# Nanobody edits against a Bacillales DNA-binding protein

The target, a DNA-binding protein from Bacillales: MQRTVITPPEAAEFLGIHKETVYIMCRTNRLPHFRVGKKIYFRVDSLNEWINKQINESVQPINEEEA

The starting nanobody binder, numbered sequentially rather than by an antibody scheme: QVQLVESGGGSVQAGGSLRLSCAASGNTSSIKRMGWFRQAPGKEREGVAALAIRIEIAYYADSVKGRFTVSLDNAKNTVYLQMNSLKPEDTALYYCAARRRRHKSTPYPFMGFAYWGQGTQVTVSA

Predicted structure:
């Protein structure tokens, strides 16, 4: 069975950051997550897409010029 | 220290498959993440996939997602890259890399790799 939903400690391993940072990012709505009751979970596909967005924004500066 | 040796590169026609291997030796118990990178002539090296070893879950770059799969043989300290549906654009020198430490603040899957293999060539002809 491929794992598709992971916990905050597992998300920290996947993202390569400290667990405390994962929790902070969830509380500040900086990281895609969902809740079941008080427990936080992550879809691996959503984290993968989110990482891709972070990489693209870092390489290609956002241009706020008017259309 | 950690030593990484890639193998399994070669030439295939478009639509073909290859499986790369990366054998790790030395002080391997401290490795937390292994990754595959590639560099085509005239282009910058790019990350292809990165595996969080403890949980065996990998991140994939958009260009390879759905076609490439990383797997791990913990007993042999070996990571594999299964490359299916190969395209000429996948032609590159492929590197295995390893990382020991978590990044403190930035969730960037291809950062902090300290140990590198010599690379194995993959050539995909039309």
């Amino acid at each position: 069975m491929q794992r598709t939903v992971i916990t905050p400690p597992e998300a920290a391993e996947f993202l390569g950051i400290h667990k405390e940072t994962v929790y902070i990012m969830c509380r500040t709505n900086r990281l895609p997550h969902f809740r079941v009751g008080k427990k936080i979970y992550f879809r691996v596909d959503s984290l993968n897409e989110w990482i891709n967005k972070q990489i693209n924004e870092s390489v290609q500066p956002i241009n706020e010029e008017e259309a | 220290q950690v030593q990484l040796v890639e193998s399994g590169g070669g030439s295939v026609q478009a639509g073909g498959s290859l499986r790369l291997s990366c054998a790790a030796s030395g002080n391997t118990s401290s490795i937390k993440r292994m990754g595959w990178f590639r560099q085509a002539p005239g282009k910058e090296r790019e990350g292809v996939a990165a595996l969080a070893i403890r949980i065996e879950i990998a991140y994939y770059a958009d260009s390879v997602k759905g076609r490439f799969t990383v797997s791990l043989d913990n007993a042999k300290n070996t990571v594999y890259l299964q490359m299916n549906s190969l395209k000429p654009e996948d032609t590159a020198l492929y590197y295995c890399a390893a990382r020991r430490r978590r990044h403190k603040s930035t969730p960037y899957p291809f950062m902090g790799f300290a140990y590198w293999g010599q690379g194995t060539q993959v050539t995909v002809s039309a």

Each reported effect rests on a predicted structure, so structures and outcomes alike are computed, not measured.

## 1. p.Ser105Arg

Relative to the reference, initially the starting design, p.Ser105Arg is predicted to bind about the same. Ser105 in the binder's CDR3 only grazes target Ile17 and Thr21, and the longer arginine does no more, apparently finding no partner for its charge. Binder Ala52 also loses its packing against target Glu13. The edit is not kept.

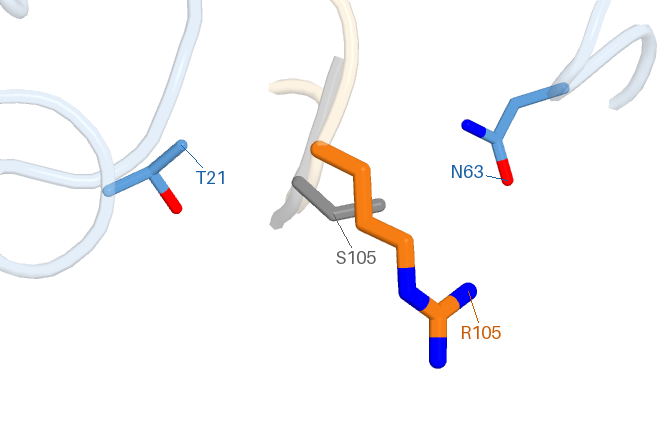
Binder p.Ser105Arg with target Thr21 and Asn63, showing the old side chain in gray, the new one in orange and target residues in blue. Only one of the repeated predictions is pictured each time, with dashes for its possible hydrogen bonds; the text follows the consensus of the predictions, so the two can differ.

## 2. p.Ile55Leu + p.Ala58Glu

This pair is expected to weaken binding greatly. In the reference's CDR2, Ile55 rests against target Glu10, Glu13 and Phe14, while Ala58 brushes target Phe14 and Asn48. The mutant has no reliable docked position and is dropped. Either the altered branching at 55 or the added charge at 58 could be responsible.

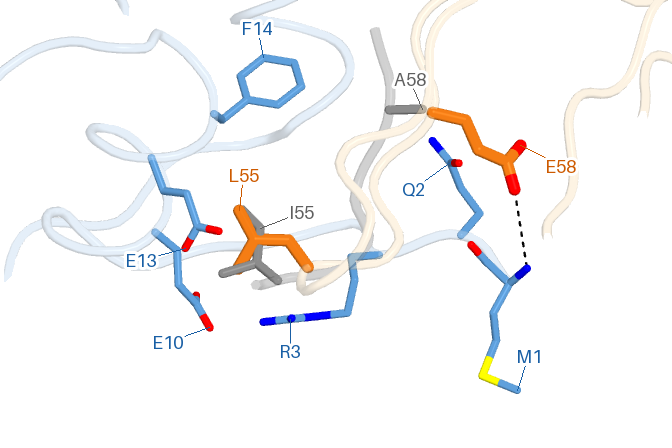
Binder p.Ile55Leu + p.Ala58Glu with target Gln2, Arg3, Glu10, Glu13 and Phe14.

## 3. p.Arg33Asp + p.Arg102Val

When you put p.Arg33Asp + p.Arg102Val into the binder, predicted affinity falls sharply. Arg33 in CDR1 hydrogen-bonds to the backbone of target Glu13 and Phe14, whereas Arg102 in CDR3 has no consistent partner. Aspartate cannot donate such bonds, which may be why the mutant fails to dock convincingly, though the valine could contribute. Both arginines stay.

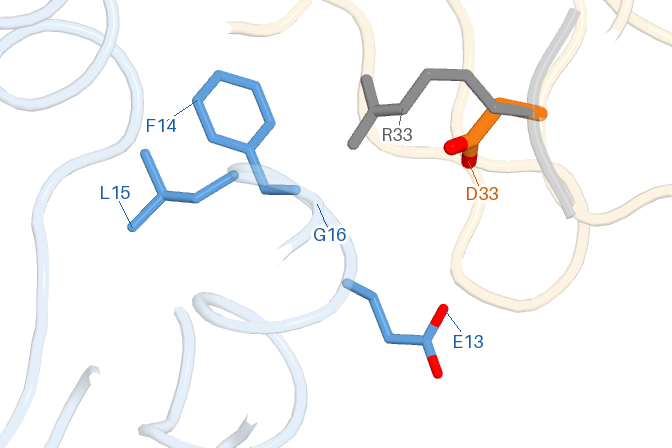
Binder p.Arg33Asp, overlaid on the reference pose, with target Glu13, Phe14, Leu15 and Gly16.

## 4. p.Arg33Met + p.Ile57Asn

The p.Arg33Met + p.Ile57Asn change seems to hurt predicted binding badly. Methionine cannot replace the hydrogen bonds of binder Arg33. Asparagine puts a polar group where Ile57, in CDR2, lies against target Arg3, Phe14 and Val44. Either loss could explain why no dependable complex emerges, and neither edit is kept.

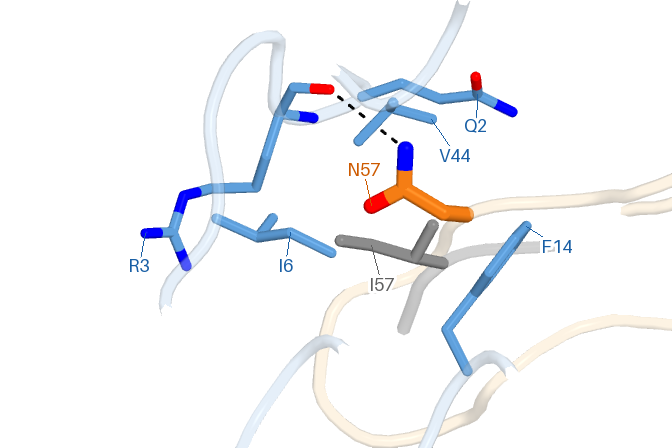
Binder p.Ile57Asn with target Gln2, Arg3, Ile6, Phe14 and Val44.

## 5. p.Tyr59Phe

Built from the reference, the p.Tyr59Phe mutant is predicted to be the stronger binder. Tyr59 in CDR2 sits against target Phe14, Asn48, Ile51 and Asn52, and hydrogen-bonds to Asn52. Phenylalanine gives up that bond but keeps all the packing. This suggests that the ring matters most, and that the hydroxyl does not repay the cost of taking it out of water. This mutant becomes the reference.

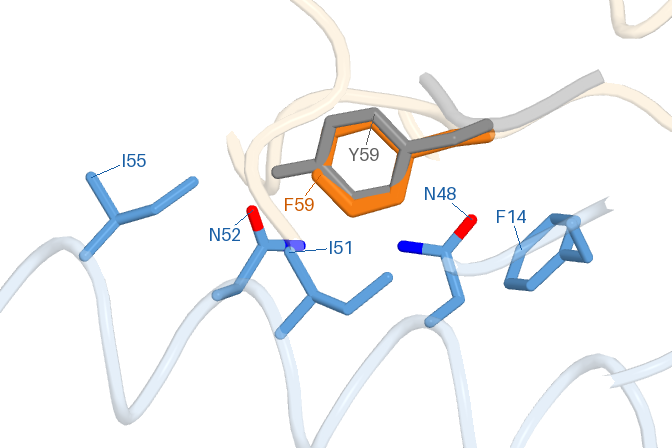
Binder p.Tyr59Phe with target Phe14, Asn48, Ile51, Asn52 and Ile55.

## 6. p.Ile57Glu

Relative to the new reference, p.Ile57Glu is predicted to bind far worse. Binder Ile57 now nestles among target Arg3, Ile6, Phe14 and Val44, and with glutamate the docking becomes uncertain. This mostly nonpolar patch probably penalizes a buried charge, despite the nearby arginine. Ile57 stays.

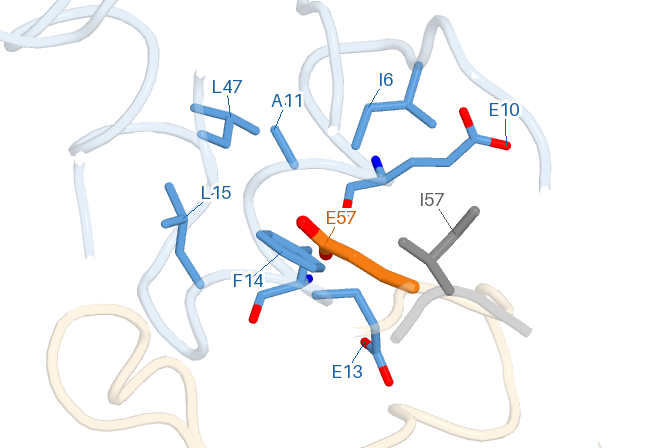
Binder p.Ile57Glu, overlaid on the reference pose, with target Ile6, Glu10, Glu13 and Phe14.

## 7. p.Ile57Tyr

The p.Ile57Tyr edit is expected to weaken binding severely. Tyrosine offers plenty of nonpolar surface, yet the mutant has no trustworthy pose. The space by target Ile6, Phe14 and Val44 may suit a compact aliphatic group better than a broad ring with a polar tip. The edit is discarded.

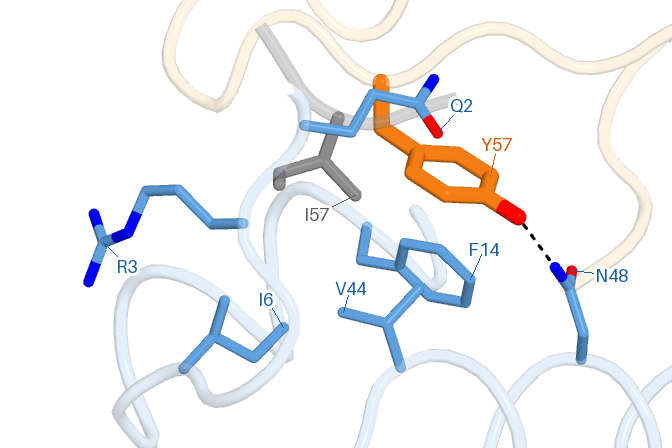
Binder p.Ile57Tyr with target Arg3, Ile6, Phe14, Val44 and Asn48.

## 8. p.Phe59Ile

With p.Phe59Ile in the binder, predicted affinity falls. Isoleucine still meets target Phe14, Asn48 and Ile51 but no longer packs against Asn52. The pose shifts, and binder Tyr108 loses its packing on target Ile55. Binder Arg99 gains a hydrogen bond to the backbone of target Gly16, and binder His103 pairs its backbone with those of target Gly16 and His18. These gains apparently cannot replace the coverage of a flat ring, so Phe59 stays.

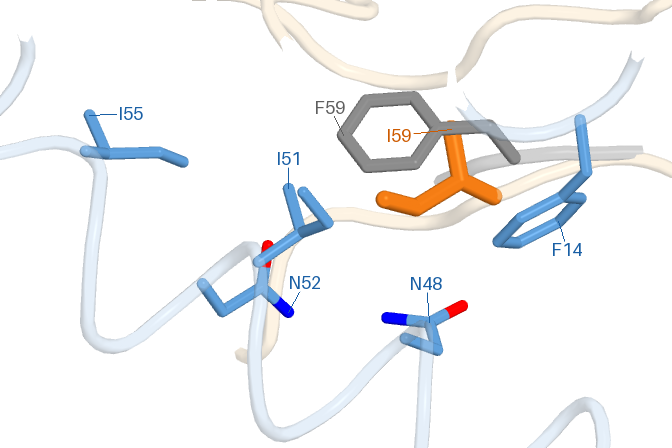
Binder p.Phe59Ile with target Phe14, Asn48, Ile51, Asn52 and Ile55.

## 9. p.Ile57Arg

The p.Ile57Arg change seems to do major harm to predicted binding. Isoleucine's fit against target Arg3, Ile6, Phe14 and Val44 gives way to an unresolved binding mode. Since glutamate and tyrosine also fare poorly, the site probably selects for compact nonpolar shape over either charge. The reference is unchanged.

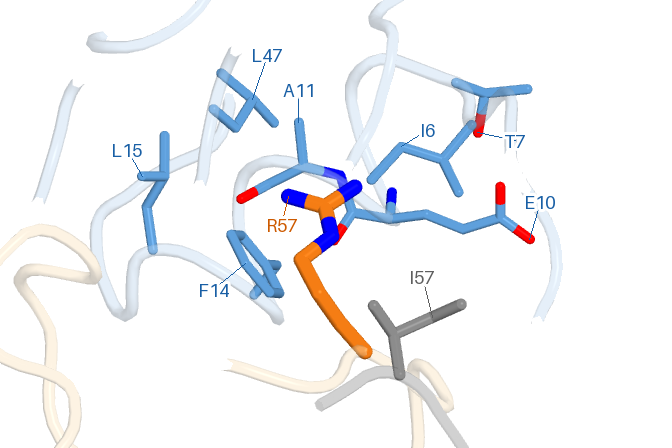
Binder p.Ile57Arg, overlaid on the reference pose, with target Ile6, Thr7, Glu10 and Phe14.

## 10. p.Ile57Asp + p.Pro107Gln

This mutant of the reference is predicted to be much the weaker binder. It makes two nonpolar contacts polar: binder Ile57 by target Phe14 and Val44, and Pro107 in CDR3 against target Leu15 and Ile17. No credible pose remains, and both edits are dropped. Earlier results at 57 suggest that aspartate could suffice, leaving glutamine's effect unknown.

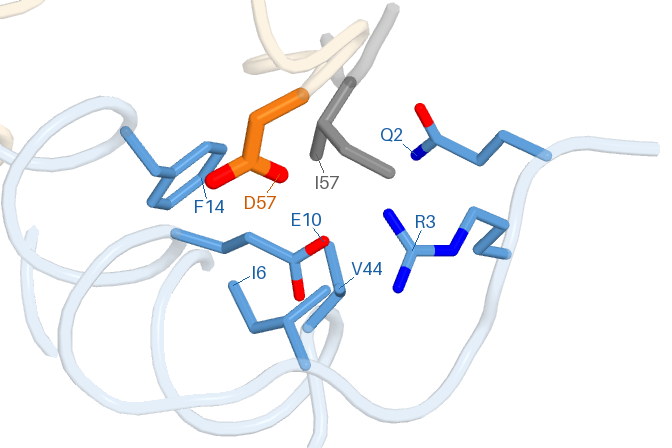
Binder p.Ile57Asp, overlaid on the reference pose, with target Arg3, Ile6, Glu10, Phe14 and Val44.

## 11. p.Phe59Thr + p.Arg102Thr

Relative to the reference, this pair is predicted to bind far worse. Binder Phe59 spans target Phe14, Asn48, Ile51 and Asn52, while binder Arg102 only skims target Gly16. The mutant cannot be placed with confidence and is set aside. Losing the ring is the likelier cause, given the isoleucine result, but the edits are not separated.

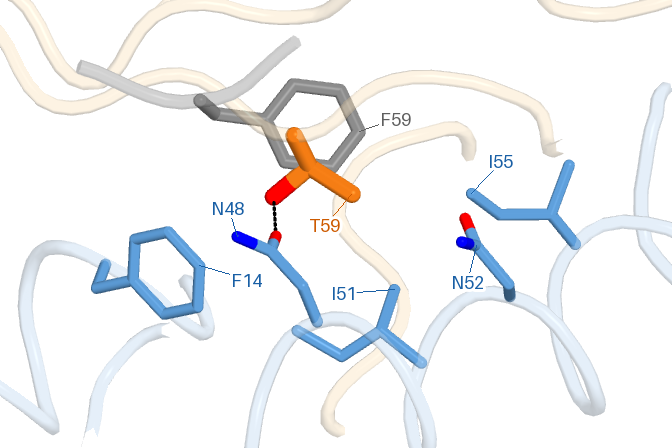
Binder p.Phe59Thr with target Phe14, Asn48, Ile51, Asn52 and Ile55.

## 12. p.Pro109Tyr

The p.Pro109Tyr edit is expected to weaken binding. Pro109 in CDR3 packs against target Ile51. Tyrosine keeps that contact, adds target Phe14 and Leu15, and hydrogen-bonds to the Phe14 backbone. The binder's backbone also gains bonds from His103 to target Gly16 and His18, and from Lys104 to target Thr21. These contacts do not explain the decline; proline's rigidity may help shape the loop. Pro109 stays.

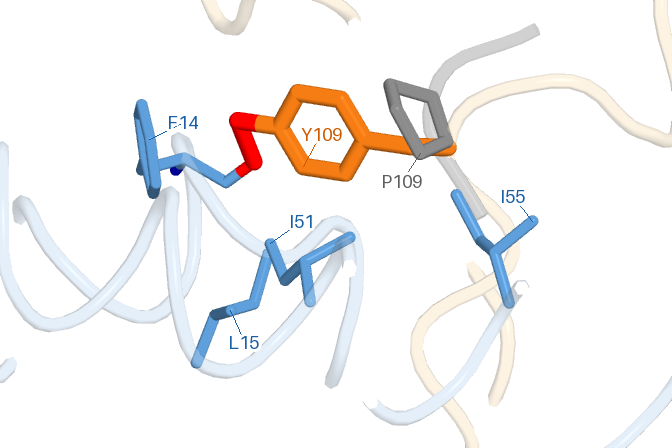
Binder p.Pro109Tyr with target Phe14, Leu15, Ile51 and Ile55.

## 13. p.Lys104Leu + p.Thr106Val

When you put p.Lys104Leu + p.Thr106Val into the binder, predicted affinity rises. In CDR3, Lys104 only grazes target Gly16 and Ile17, whereas Leu104 forms a backbone-to-backbone hydrogen bond with Gly16. Val106, like the threonine, lightly touches target Leu15, Gly16 and Ile17. Binder Arg102 gains packing on target Glu13, and binder His103 on target Ile17. The loop may be seated better, though neither edit can be credited alone. This mutant becomes the reference.

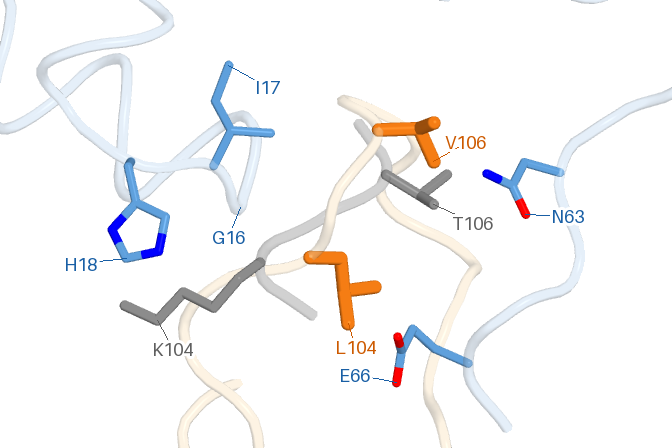
Binder p.Lys104Leu + p.Thr106Val with target Gly16, Ile17, His18, Asn63 and Glu66.

## 14. p.Ala58His + p.Arg102Glu

This change seems to hurt predicted binding considerably. In the current reference, the backbone of binder Ala58 hydrogen-bonds to target Gln2, and binder Arg102 forms a salt bridge with target Glu13. Glutamate could turn that attraction into repulsion, and histidine could crowd CDR2. The mutant finds no convincing pose, and neither edit is kept.

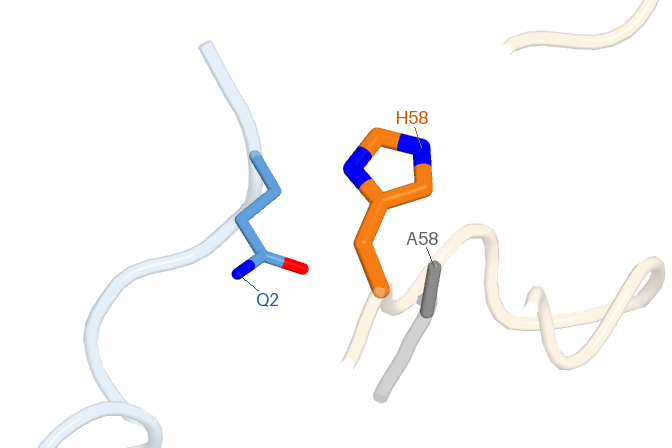
Binder p.Ala58His with target Gln2.

## 15. p.Arg101His + p.Pro107Phe

Derived from the reference, this mutant is predicted to be by far the weaker binder. Arg101 in CDR3 lies against target Glu66, while histidine only brushes Glu66 and Ala67. Binder Pro107 packs on target Leu15, Ile17 and Trp50, and phenylalanine trades Trp50 for Ile51. Lost positive charge or a distorted loop could be responsible. Both edits are dropped.

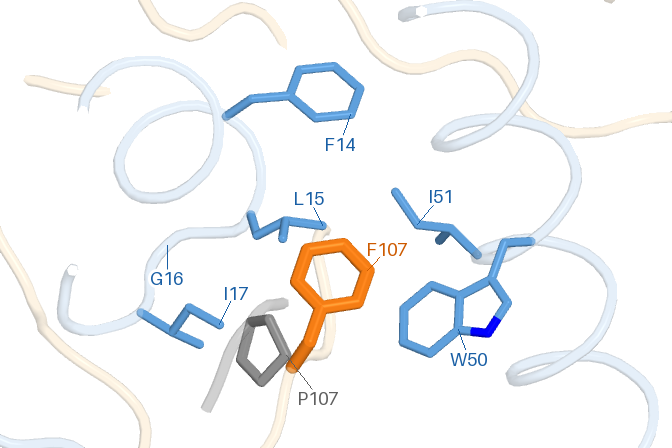
Binder p.Pro107Phe with target Leu15, Ile17, Trp50 and Ile51.

## 16. p.Arg33Lys

Relative to the reference, p.Arg33Lys is predicted to bind worse. Lysine keeps the hydrogen bond to the backbone of target Phe14 but loses the one to Glu13. Binder Ala52 and Arg102 also stop packing against target Glu13. Charge alone appears insufficient, probably because arginine's broad guanidinium group can bridge neighboring carbonyls. Arg33 stays.

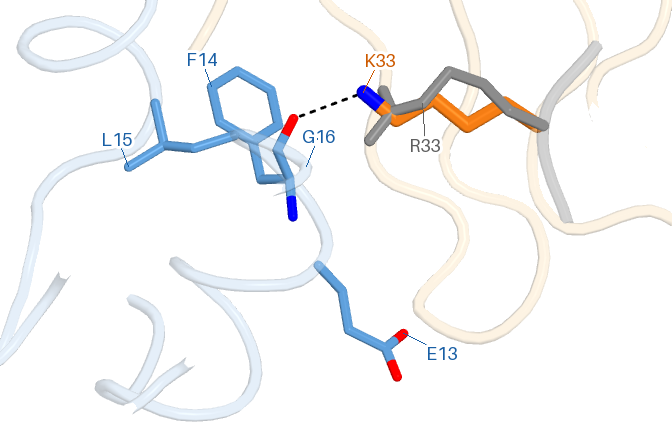
Binder p.Arg33Lys with target Glu13, Phe14, Leu15 and Gly16.

## 17. p.Leu104Gln

The p.Leu104Gln edit is expected to leave binding about as is. Glutamine retains the backbone bond to target Gly16, packs against that residue and adds a hydrogen bond to the backbone of target Leu15. Binder Ile57 gains packing on target Ile6, while binder Arg102 loses its packing on target Glu13. A hydrophobic side chain therefore seems unnecessary at 104. The reference is unchanged.

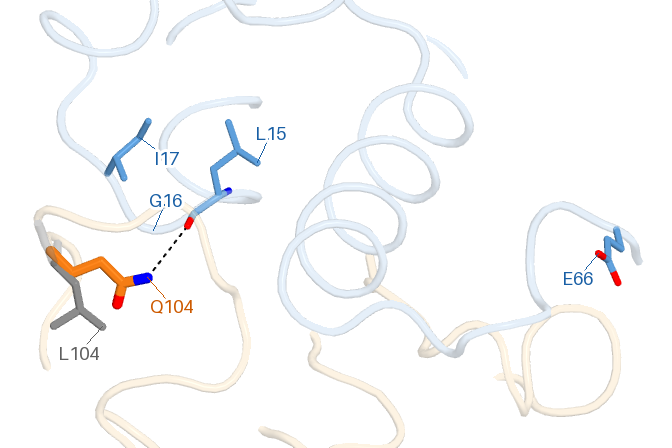
Binder p.Leu104Gln with target Leu15, Gly16, Ile17 and Glu66.

## The best design

The best design carries p.Tyr59Phe + p.Lys104Leu + p.Thr106Val. It is predicted to bind far better than the start, with moderate confidence in the modelled interface.

Its sequence: QVQLVESGGGSVQAGGSLRLSCAASGNTSSIKRMGWFRQAPGKEREGVAALAIRIEIAFYADSVKGRFTVSLDNAKNTVYLQMNSLKPEDTALYYCAARRRRHLSVPYPFMGFAYWGQGTQVTVSA

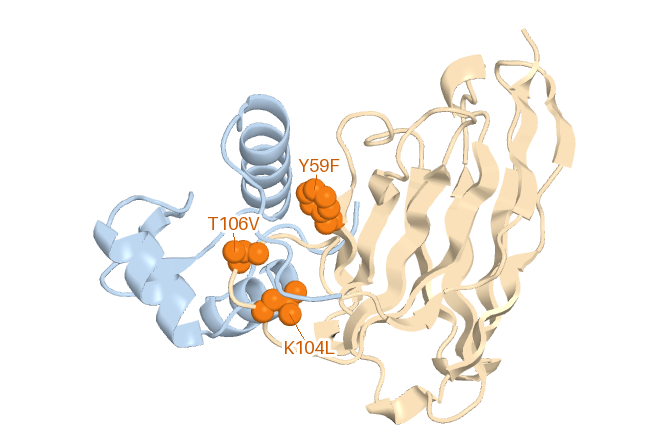
The final complex, with the target in pale blue, the binder in pale orange and side chains that differ from the start as orange spheres.

## What this target wants

The predictions favor nonpolar packing around target Phe14. Binder position 57 does best with isoleucine, against target Phe14 and Val44. Position 59 prefers an aromatic ring, phenylalanine over tyrosine, across target Phe14, Asn48, Ile51 and Asn52. Position 33 favors arginine, which reaches the backbone of both target Glu13 and Phe14.

In CDR3, the predictions favor proline at 109 and the Leu104 and Val106 pair, with glutamine equally acceptable at 104. Binder Ile55, Ala58, Arg101, Arg102 and Pro107 also contact the target, but are changed only in pairs, so their individual importance is uncertain.

The predictions argue against charge or a bulky ring at 57, losing the ring at 59, and replacing Arg33 even with lysine. Extra contacts alone are a poor guide, as tyrosine at 109 shows.